# A nanobody against a DUF4936 domain-containing protein

The surface this nanobody covers is mostly helical. One stretch of the target, a DUF4936 domain-containing protein from Pseudomonadota, runs from an acidic loop into a helix with exposed nonpolar side chains. A second sets phenylalanine and methionine among more acidic residues.

Target sequence: MLHYYIYYRVHSDDPETEQLIRGMQVRLGCRSGQYGNLVKRRDDPLTWMEIYEHVSDSATFEQQLARAVAEFDVEMFINGSRVTECFSGELAPTAHCRA

Starting nanobody: EVQLLESGGGLVQPGGSLRLSCAASGFTFNNYIESWVRQAPGKGPEWVSGILEKSGRIYYADSVKGRFTISRDNSKNTLYLQMNSLRAEDTAVYYCARRDLLGPFDVRIYRGQGTLVTVSS

Folding the sequences together gives this model.
């Protein structure tokens, strides 16, 4: 089970940029079942992170993500490059203590 | 429905100039992003330049900065790409692309048929 954390700096924290990125994630979700999430760094709102959890086929997912990124011209909005970090493991809830 | 028609491609010598046009027709929405994307033979698409209609922000790929200028004539609903100091690596089919931002998760993508630019001596 793989989890992708993809972050970058955007040129501007504006509604058009966010709407385009979220639209890309909808398209990716329709094609792959991986809808993802988008979060912004609390101390630096120009740093954004896309999160895609529970990916089972990394080659297919990476190809579909690259296609969606190109179709939506996501590079237009990014200062620098997309940084991808991929982690393996299960995302399971930590066991709760008894009260 | 938005329809996009590119024009202005052709054969030009290295160092020459061309101006591409992209006329938009059909129903248009007032919150959109327009861009130029190119595809060289046997290669994947490469984003070139874009403009955000609402904010007015303009961006260029590093490979074209200082040589290409994107602009728009709102009265003609037409996007332009002025290409100067053309090089052989600029040879590609150039497409205009449009993203209409209809709602928080509703983005519609339109792309034209493309216009061929050939830079050759």
């Amino acid at each position: 089970m793989l989890h992708y954390y993809i972050y970058y700096r955007v040129h501007s924290d504006d509604p058009e940029t966010e709407q385009l990125i979220r639209g890309m994630q909808v398209r990716l979700g329709c094609r792959s079942g991986q809808y993802g999430n988008l979060v912004k760094r609390r101390d630096d709102p120009l740093t954004w992170m896309e999160i895609y959890e529970h990916v089972s086929d990394s080659a297919t997912f990476e190809q579909q993500l690259a296609r969606a990124v190109a179709e939506f011209d996501v590079e237009m909005f990014i200062n620098g490059s997309r940084v991808t970090e991929c982690f393996s493991g299960e995302l399971a809830p930590t066991a709760h203590c008894r009260a | 429905e938005v329809q996009l028609l590119e024009s202005g491609g052709g054969l030009v010598q290295p160092g020459g100039s061309l101006r591409l046009s992209c006329a938009a027709s059909g129903f248009t929405f007032n919150n959109y992003i327009e861009s130029w994307v190119r595809q060289a033979p046997g290669k994947g698409p490469e984003w070139v330049s874009g403009i955000l209609e609402k904010s007015g922000r303009i961006y260029y790929a590093d490979s074209v900065k200082g040589r290409f200028t994107i602009s728009r004539d709102n009265s003609k609903n037409t996007l332009y790409l002025q290409m100067n100091s053309l090089r052989a690596e600029d040879t590609a089919v150039y497409y205009c692309a449009r993203r209409d931002l209809l709602g928080p998760f509703d983005v519609r993508i339109y792309r034209g048929q493309g216009t061929l630019v050939t830079v050759s001596s």

All structures and binding effects described here are predicted by computation, and none has been measured. Residues are numbered sequentially along each chain, without an antibody numbering scheme. The nanobody reaches the target with its three binding loops, CDR1 to CDR3, and part of its framework. Each step makes substitutions in the baseline, the best nanobody design so far.

## CDR2 and the acidic residues of the target

Step 1 changes E to L at position 34 and L to R at position 52, and the modelled interaction gets stronger. In CDR2, L52 rests against target E16 and F77. Arginine keeps both contacts with its long side chain and adds salt bridges to target D14 and E16. Position 34, in CDR1, has no steady contact in either form. Elsewhere, binder W47 gains target E75, while binder I33 loses target L20 and binder K54 and S55 lose target E16. Both substitutions enter the baseline.

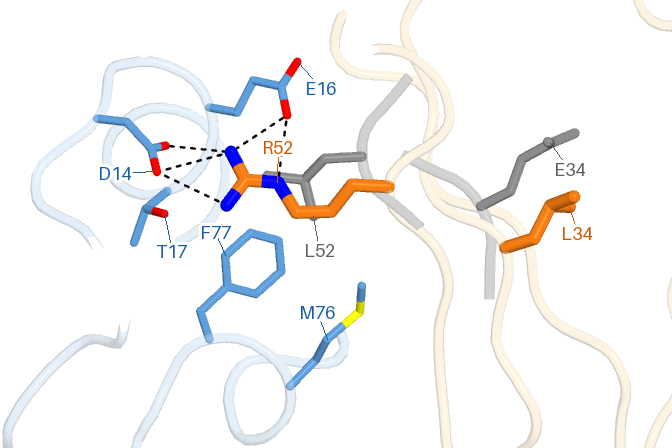
L to R at position 52 and E to L at position 34, with old side chains gray, new ones orange, and target residues including D14, E16 and F77 blue. Each close-up shows one of several predicted models, with close polar atoms joined by dashes; a bond that most other predictions lack is treated as absent in the text.

Step 2, R to N at position 99, scores far below the baseline. This CDR3 arginine forms a salt bridge with target D73 and a hydrogen bond to the backbone of target E71. The variant cannot be placed reliably, but short, polar asparagine plausibly offers little to replace them.

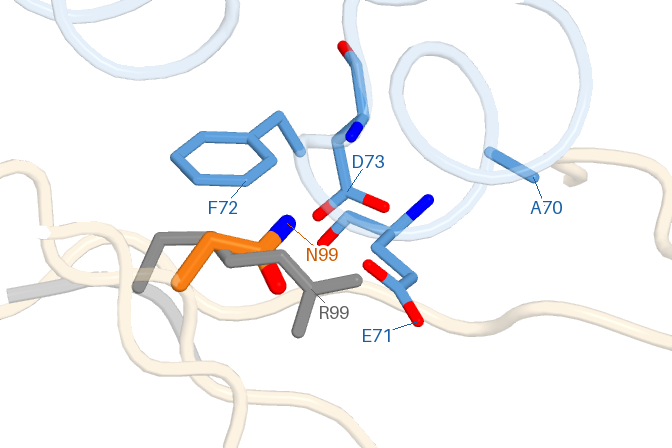
R to N at position 99, overlaid on the baseline pose near target E71, F72 and D73.

Step 3 combines G to N at position 50 with Y to E at position 59 and is predicted to weaken binding greatly. In CDR2, G50 grazes target M76, and Y59 lies against target H11 and M76. No dependable arrangement emerges for the variant. Crowding at position 50 or trading a ring for a charge beside methionine could be responsible.

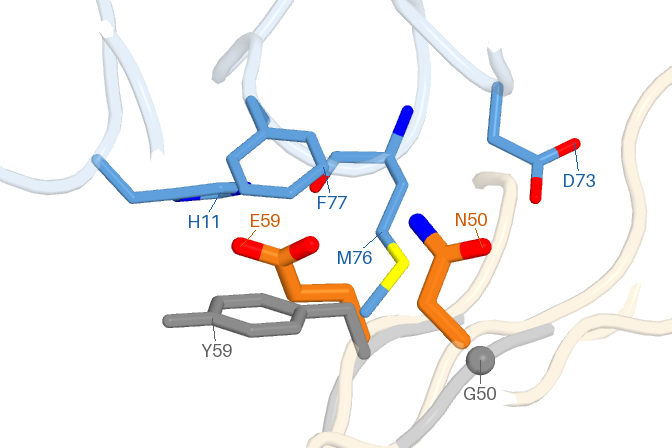
G to N at position 50 and Y to E at position 59, overlaid on the baseline pose near target H11 and M76.

## The loops along the target helix from E16 to R27

Step 4 changes G to N at position 103 and F to M at position 105, and the result is far inferior by the score. In the baseline's CDR3, G103 brushes target Q19 and F105 covers target R22 and V26. The variant's position is uncertain, and the two effects cannot be separated.

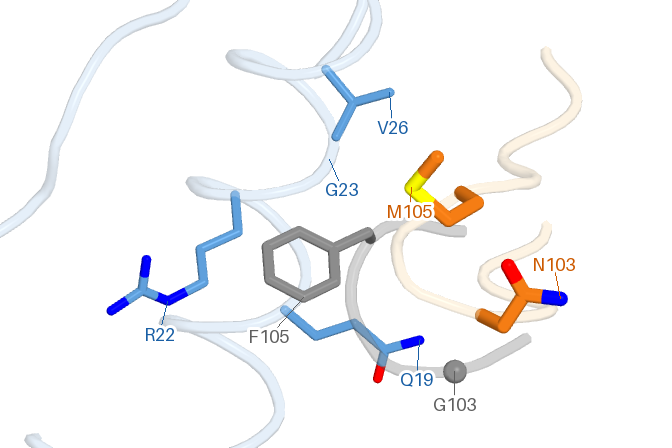
G to N at position 103 and F to M at position 105, beside target Q19, R22 and V26.

Step 5, R to L at position 52, is expected to reduce affinity sharply. Leucine cannot form salt bridges with target D14 and E16, and the complex is no longer well defined. Because binder L34 stays, this reversal isolates the value of R52 in this background, probably the match of its charge to the two carboxylates.

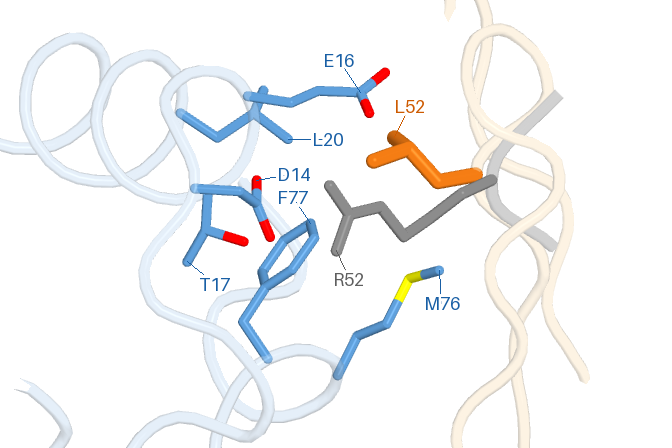
R to L at position 52, beside target D14, E16 and F77.

In step 6, R to N at position 52 and G to F at position 103 make the modelled interaction much weaker. No clear binding mode remains. Losing the salt bridges to target D14 and E16 may be enough, as step 5 suggests, so the effect of a ring near target Q19 is unknown.

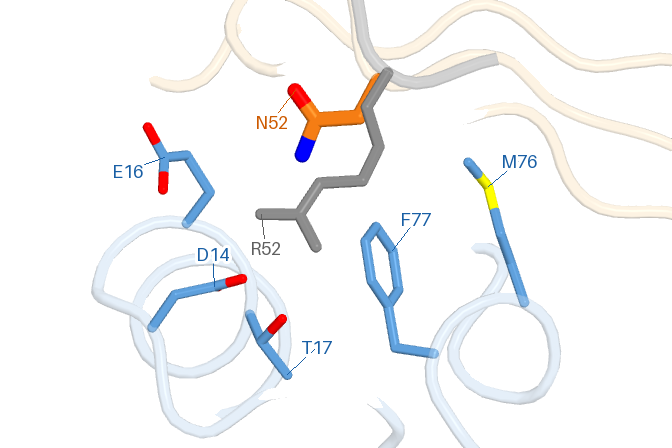
R to N at position 52, beside target D14, E16 and F77.

Step 7 pairs G to S at position 103 with I to K at position 109 and scores far below the baseline. Binder G103 only skims target Q19, whereas I109 in CDR3 sits against target E71 and F72. Lysine might suit the glutamate but may cover the ring poorly, though the variant has no reliable structure to confirm this.

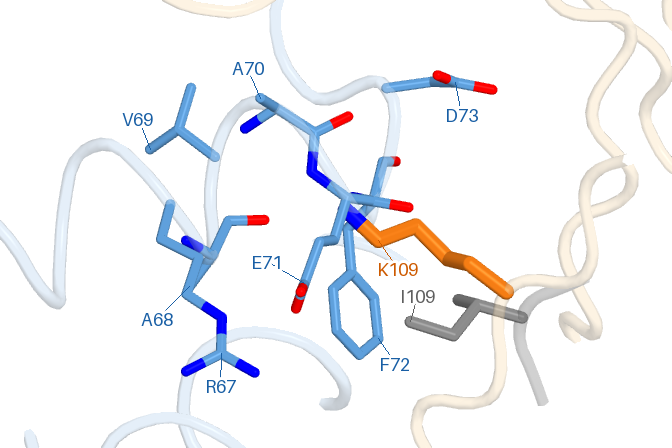
I to K at position 109, overlaid on the baseline pose near target E71 and F72.

Step 8, R to N at position 57 with G to I at position 103, is predicted to weaken binding. Position 57 in CDR2 loses a faint contact with target S12, while I103 makes a backbone hydrogen bond to target Q19. Binder K54 gains a salt bridge to target E16, but binder E53 also comes near that glutamate. Repulsion between the two acids may offset the gains.

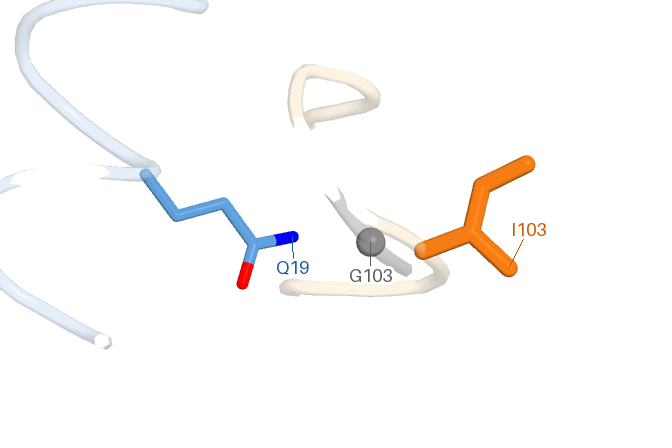
G to I at position 103, beside target Q19.

Step 9 changes G to Y at position 50 and F to T at position 105, and it is far inferior by the score. A large ring replaces the glycine next to target M76, and the ring covering target R22 and V26 is removed. Crowding near the methionine is one possible cause, but the new contacts cannot be established.

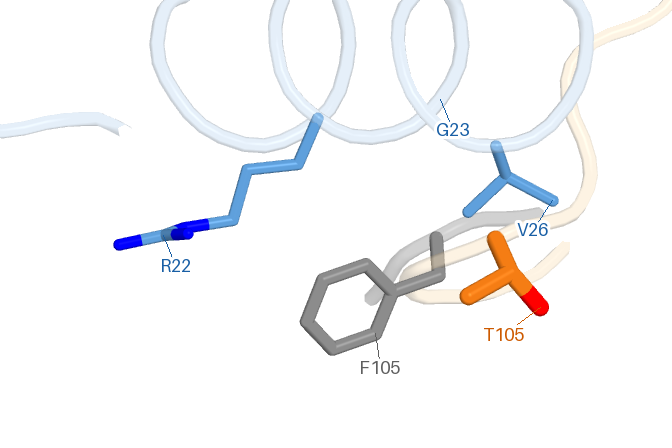
F to T at position 105, overlaid on the baseline pose near target R22, G23 and V26.

With N to Y at position 31 and L to F at position 101, step 10 is expected to reduce affinity greatly. N31 in CDR1 lightly touches target E16 and Q19, and L101 in CDR3 fits against target E16 and L20. The variant finds no convincing placement, perhaps because one or both rings are too bulky for this helix face.

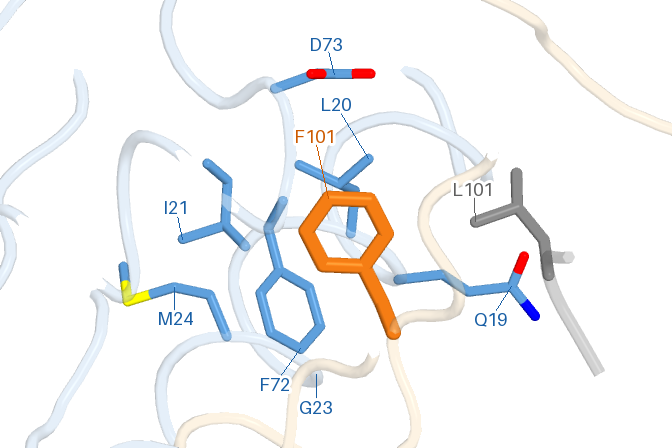
L to F at position 101, overlaid on the baseline pose near target Q19, L20 and F72.

## Around target F72 and D73

Step 11, I to Y at position 109, scores below the baseline. Isoleucine contacts target E71 and F72, whereas tyrosine only grazes E71. Binder R99 picks up target F72, and binder F105 loses target R22. A compact aliphatic side chain appears to fit here better than a long aromatic one.

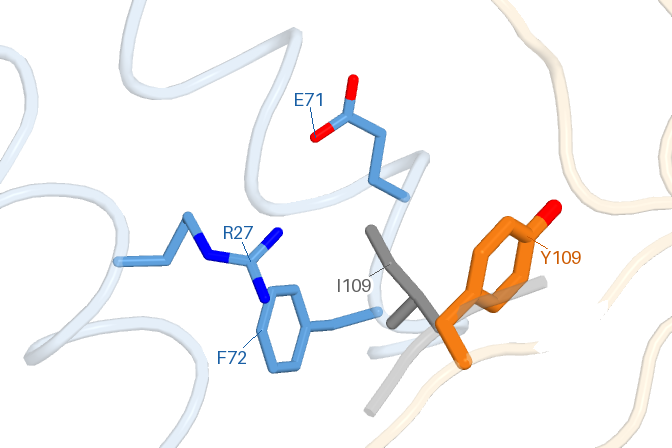
I to Y at position 109, beside target R27, E71 and F72.

Step 12, R to L at position 99, is predicted to strengthen binding. The salt bridge to target D73 and the hydrogen bond to target E71 disappear, but leucine settles against target F72 and D73. Binder V107 also gains a backbone hydrogen bond to target R27. Nonpolar contact with the phenylalanine seems to outweigh the lost polar bonds, a compensation that asparagine in step 2 is poorly suited to supply. L99 joins the baseline.

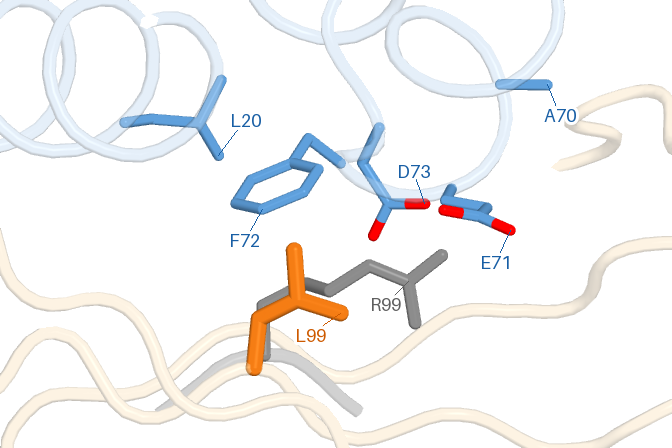
R to L at position 99, beside target E71, F72 and D73.

Step 13 changes S to R at position 35 and F to Y at position 105, and the modelled interaction gets much weaker. In CDR1, the hydrogen bond from S35 to target D73 gives way to a salt bridge and contact with target M76. Y105 keeps target V26 but loses R22. Binder I33 and R52 both lose target M76, and binder P45 loses target A70, although R52 gains a hydrogen bond to target T17. The bulky R35 may win its salt bridge at its neighbours' expense.

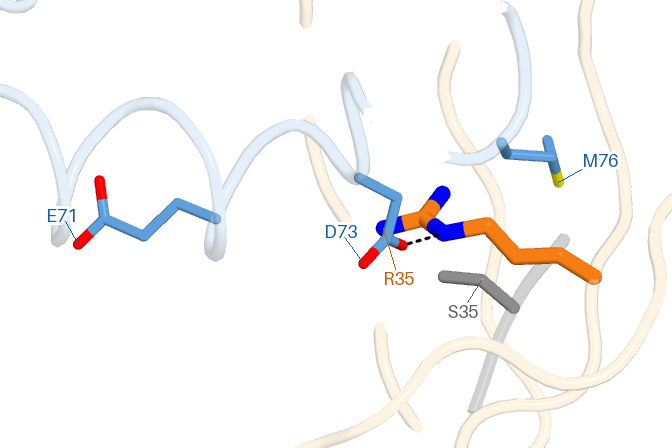
S to R at position 35, beside target E71, D73 and M76.

Step 14, F to L at position 105 with I to Y at position 109, scores far below the baseline. The substitutions alter the side chains lying on target R22 and V26 and on target E71 and F72, and the complex becomes uncertain. Y109 is unfavorable alone in step 11, so it probably contributes.

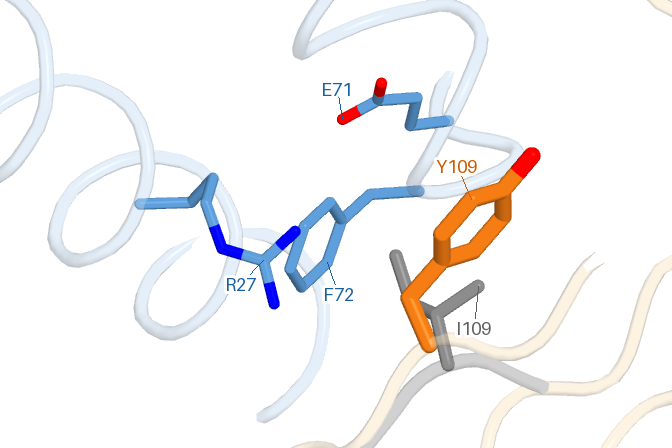
I to Y at position 109, with target R27, E71 and F72.

## The helix face and the patch around target M76

Step 15 changes E to S at position 53 and F to G at position 105, and it is expected to enhance affinity. E53 in CDR2 has no steady contact, whereas serine hydrogen-bonds to target E16 and removes a negative charge near it. G105 only skims target R22, G23 and V26, but binder L101 and V107 gain target L20, and binder I33 gains target E16. Removing the ring may let CDR3 settle closer, though neither substitution is tested alone. Both are carried forward.

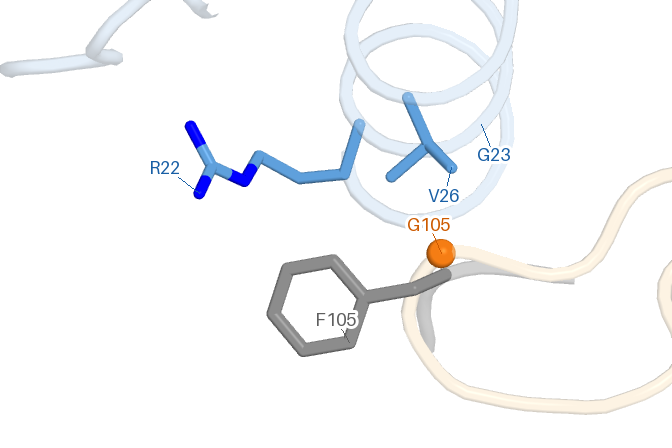
F to G at position 105, beside target R22, G23 and V26.

Step 16, G to D at position 50 with Y to W at position 59, is far inferior by the score. Both original residues border target M76, and Y59 also meets target H11. The variant has no trustworthy placement. Aspartate may be crowded or repelled by this acidic region, and tryptophan may be too large.

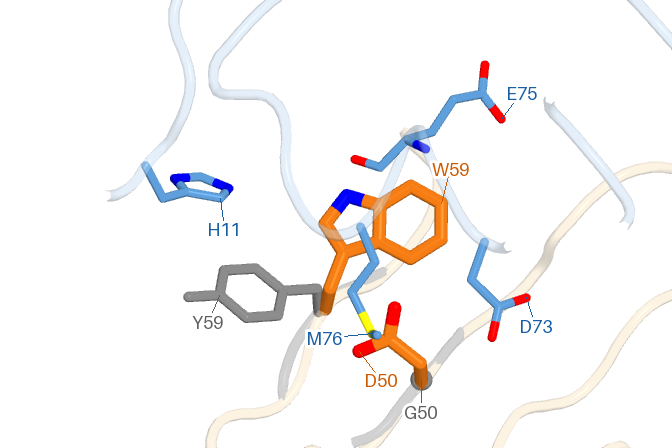
G to D at position 50 and Y to W at position 59, overlaid on the baseline pose near target H11, D73 and M76.

In step 17, I to F at position 33 and G to N at position 103 are predicted to weaken binding substantially. The nanobody adopts a different pose. Position 33 keeps target E16 but loses F77, and position 103 loses its backbone hydrogen bond to target Q19. Either increase in size could cause the shift.

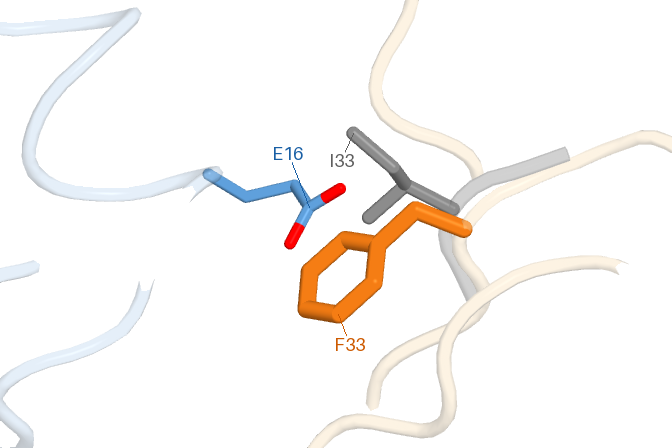
I to F at position 33 beside target E16, with the earlier binder overlaid on the new pose.

Step 18, L to R at position 101, makes the modelled interaction much weaker. Leucine lies against target E16, Q19 and L20. Arginine instead contacts target A70 and forms salt bridges with D73 and E75. These charge pairs apparently cannot repay the lost fit against the original helix.

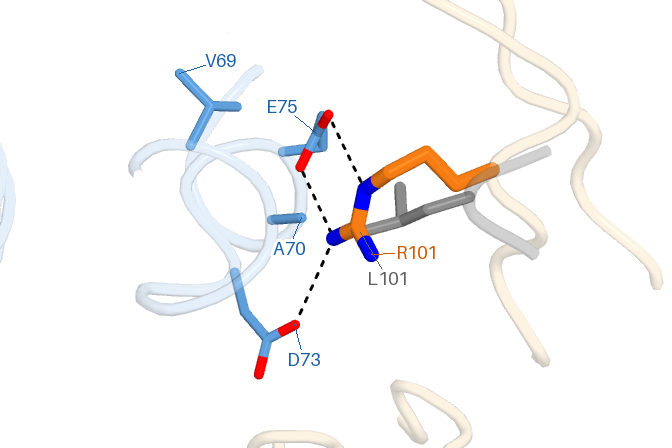
L to R at position 101 beside target A70, D73 and E75, with the earlier binder overlaid on the new pose.

## The whole interface

The best design is that of step 15, which scores far above the start and has a confidently predicted interface. It differs from the starting nanobody at L34, R52, S53, L99 and G105.

Final nanobody: EVQLLESGGGLVQPGGSLRLSCAASGFTFNNYILSWVRQAPGKGPEWVSGIRSKSGRIYYADSVKGRFTISRDNSKNTLYLQMNSLRAEDTAVYYCARLDLLGPGDVRIYRGQGTLVTVSS

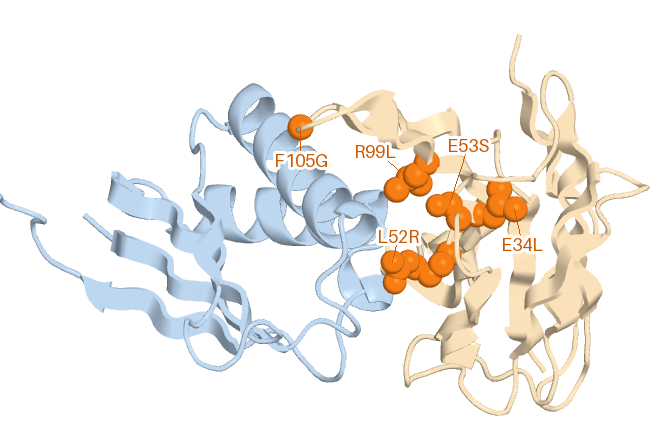
The final complex, with the target pale blue, the binder pale orange and the side chains that differ from the start as orange spheres.

The predictions favor a binder that meets target D14 and E16 with arginine at position 52, supported by a small hydrogen-bonding residue at 53. Over target L20 and F72 they favor aliphatic side chains in CDR3: L99, L101, V107 and I109. Binder I33, W47 and Y59 cover the region of target M76 and F77, while binder S35 hydrogen-bonds to target D73. Position 105 needs no aromatic ring, at least alongside S53.

Glycine is the safest choice at binder positions 50 and 103, although every replacement there comes with a second substitution. The predictions disfavor removing the charge at 52, asparagine at 99, arginine at 101 and tyrosine at 109. Even on this acidic surface, they argue against adding a salt bridge at the cost of existing nonpolar contacts.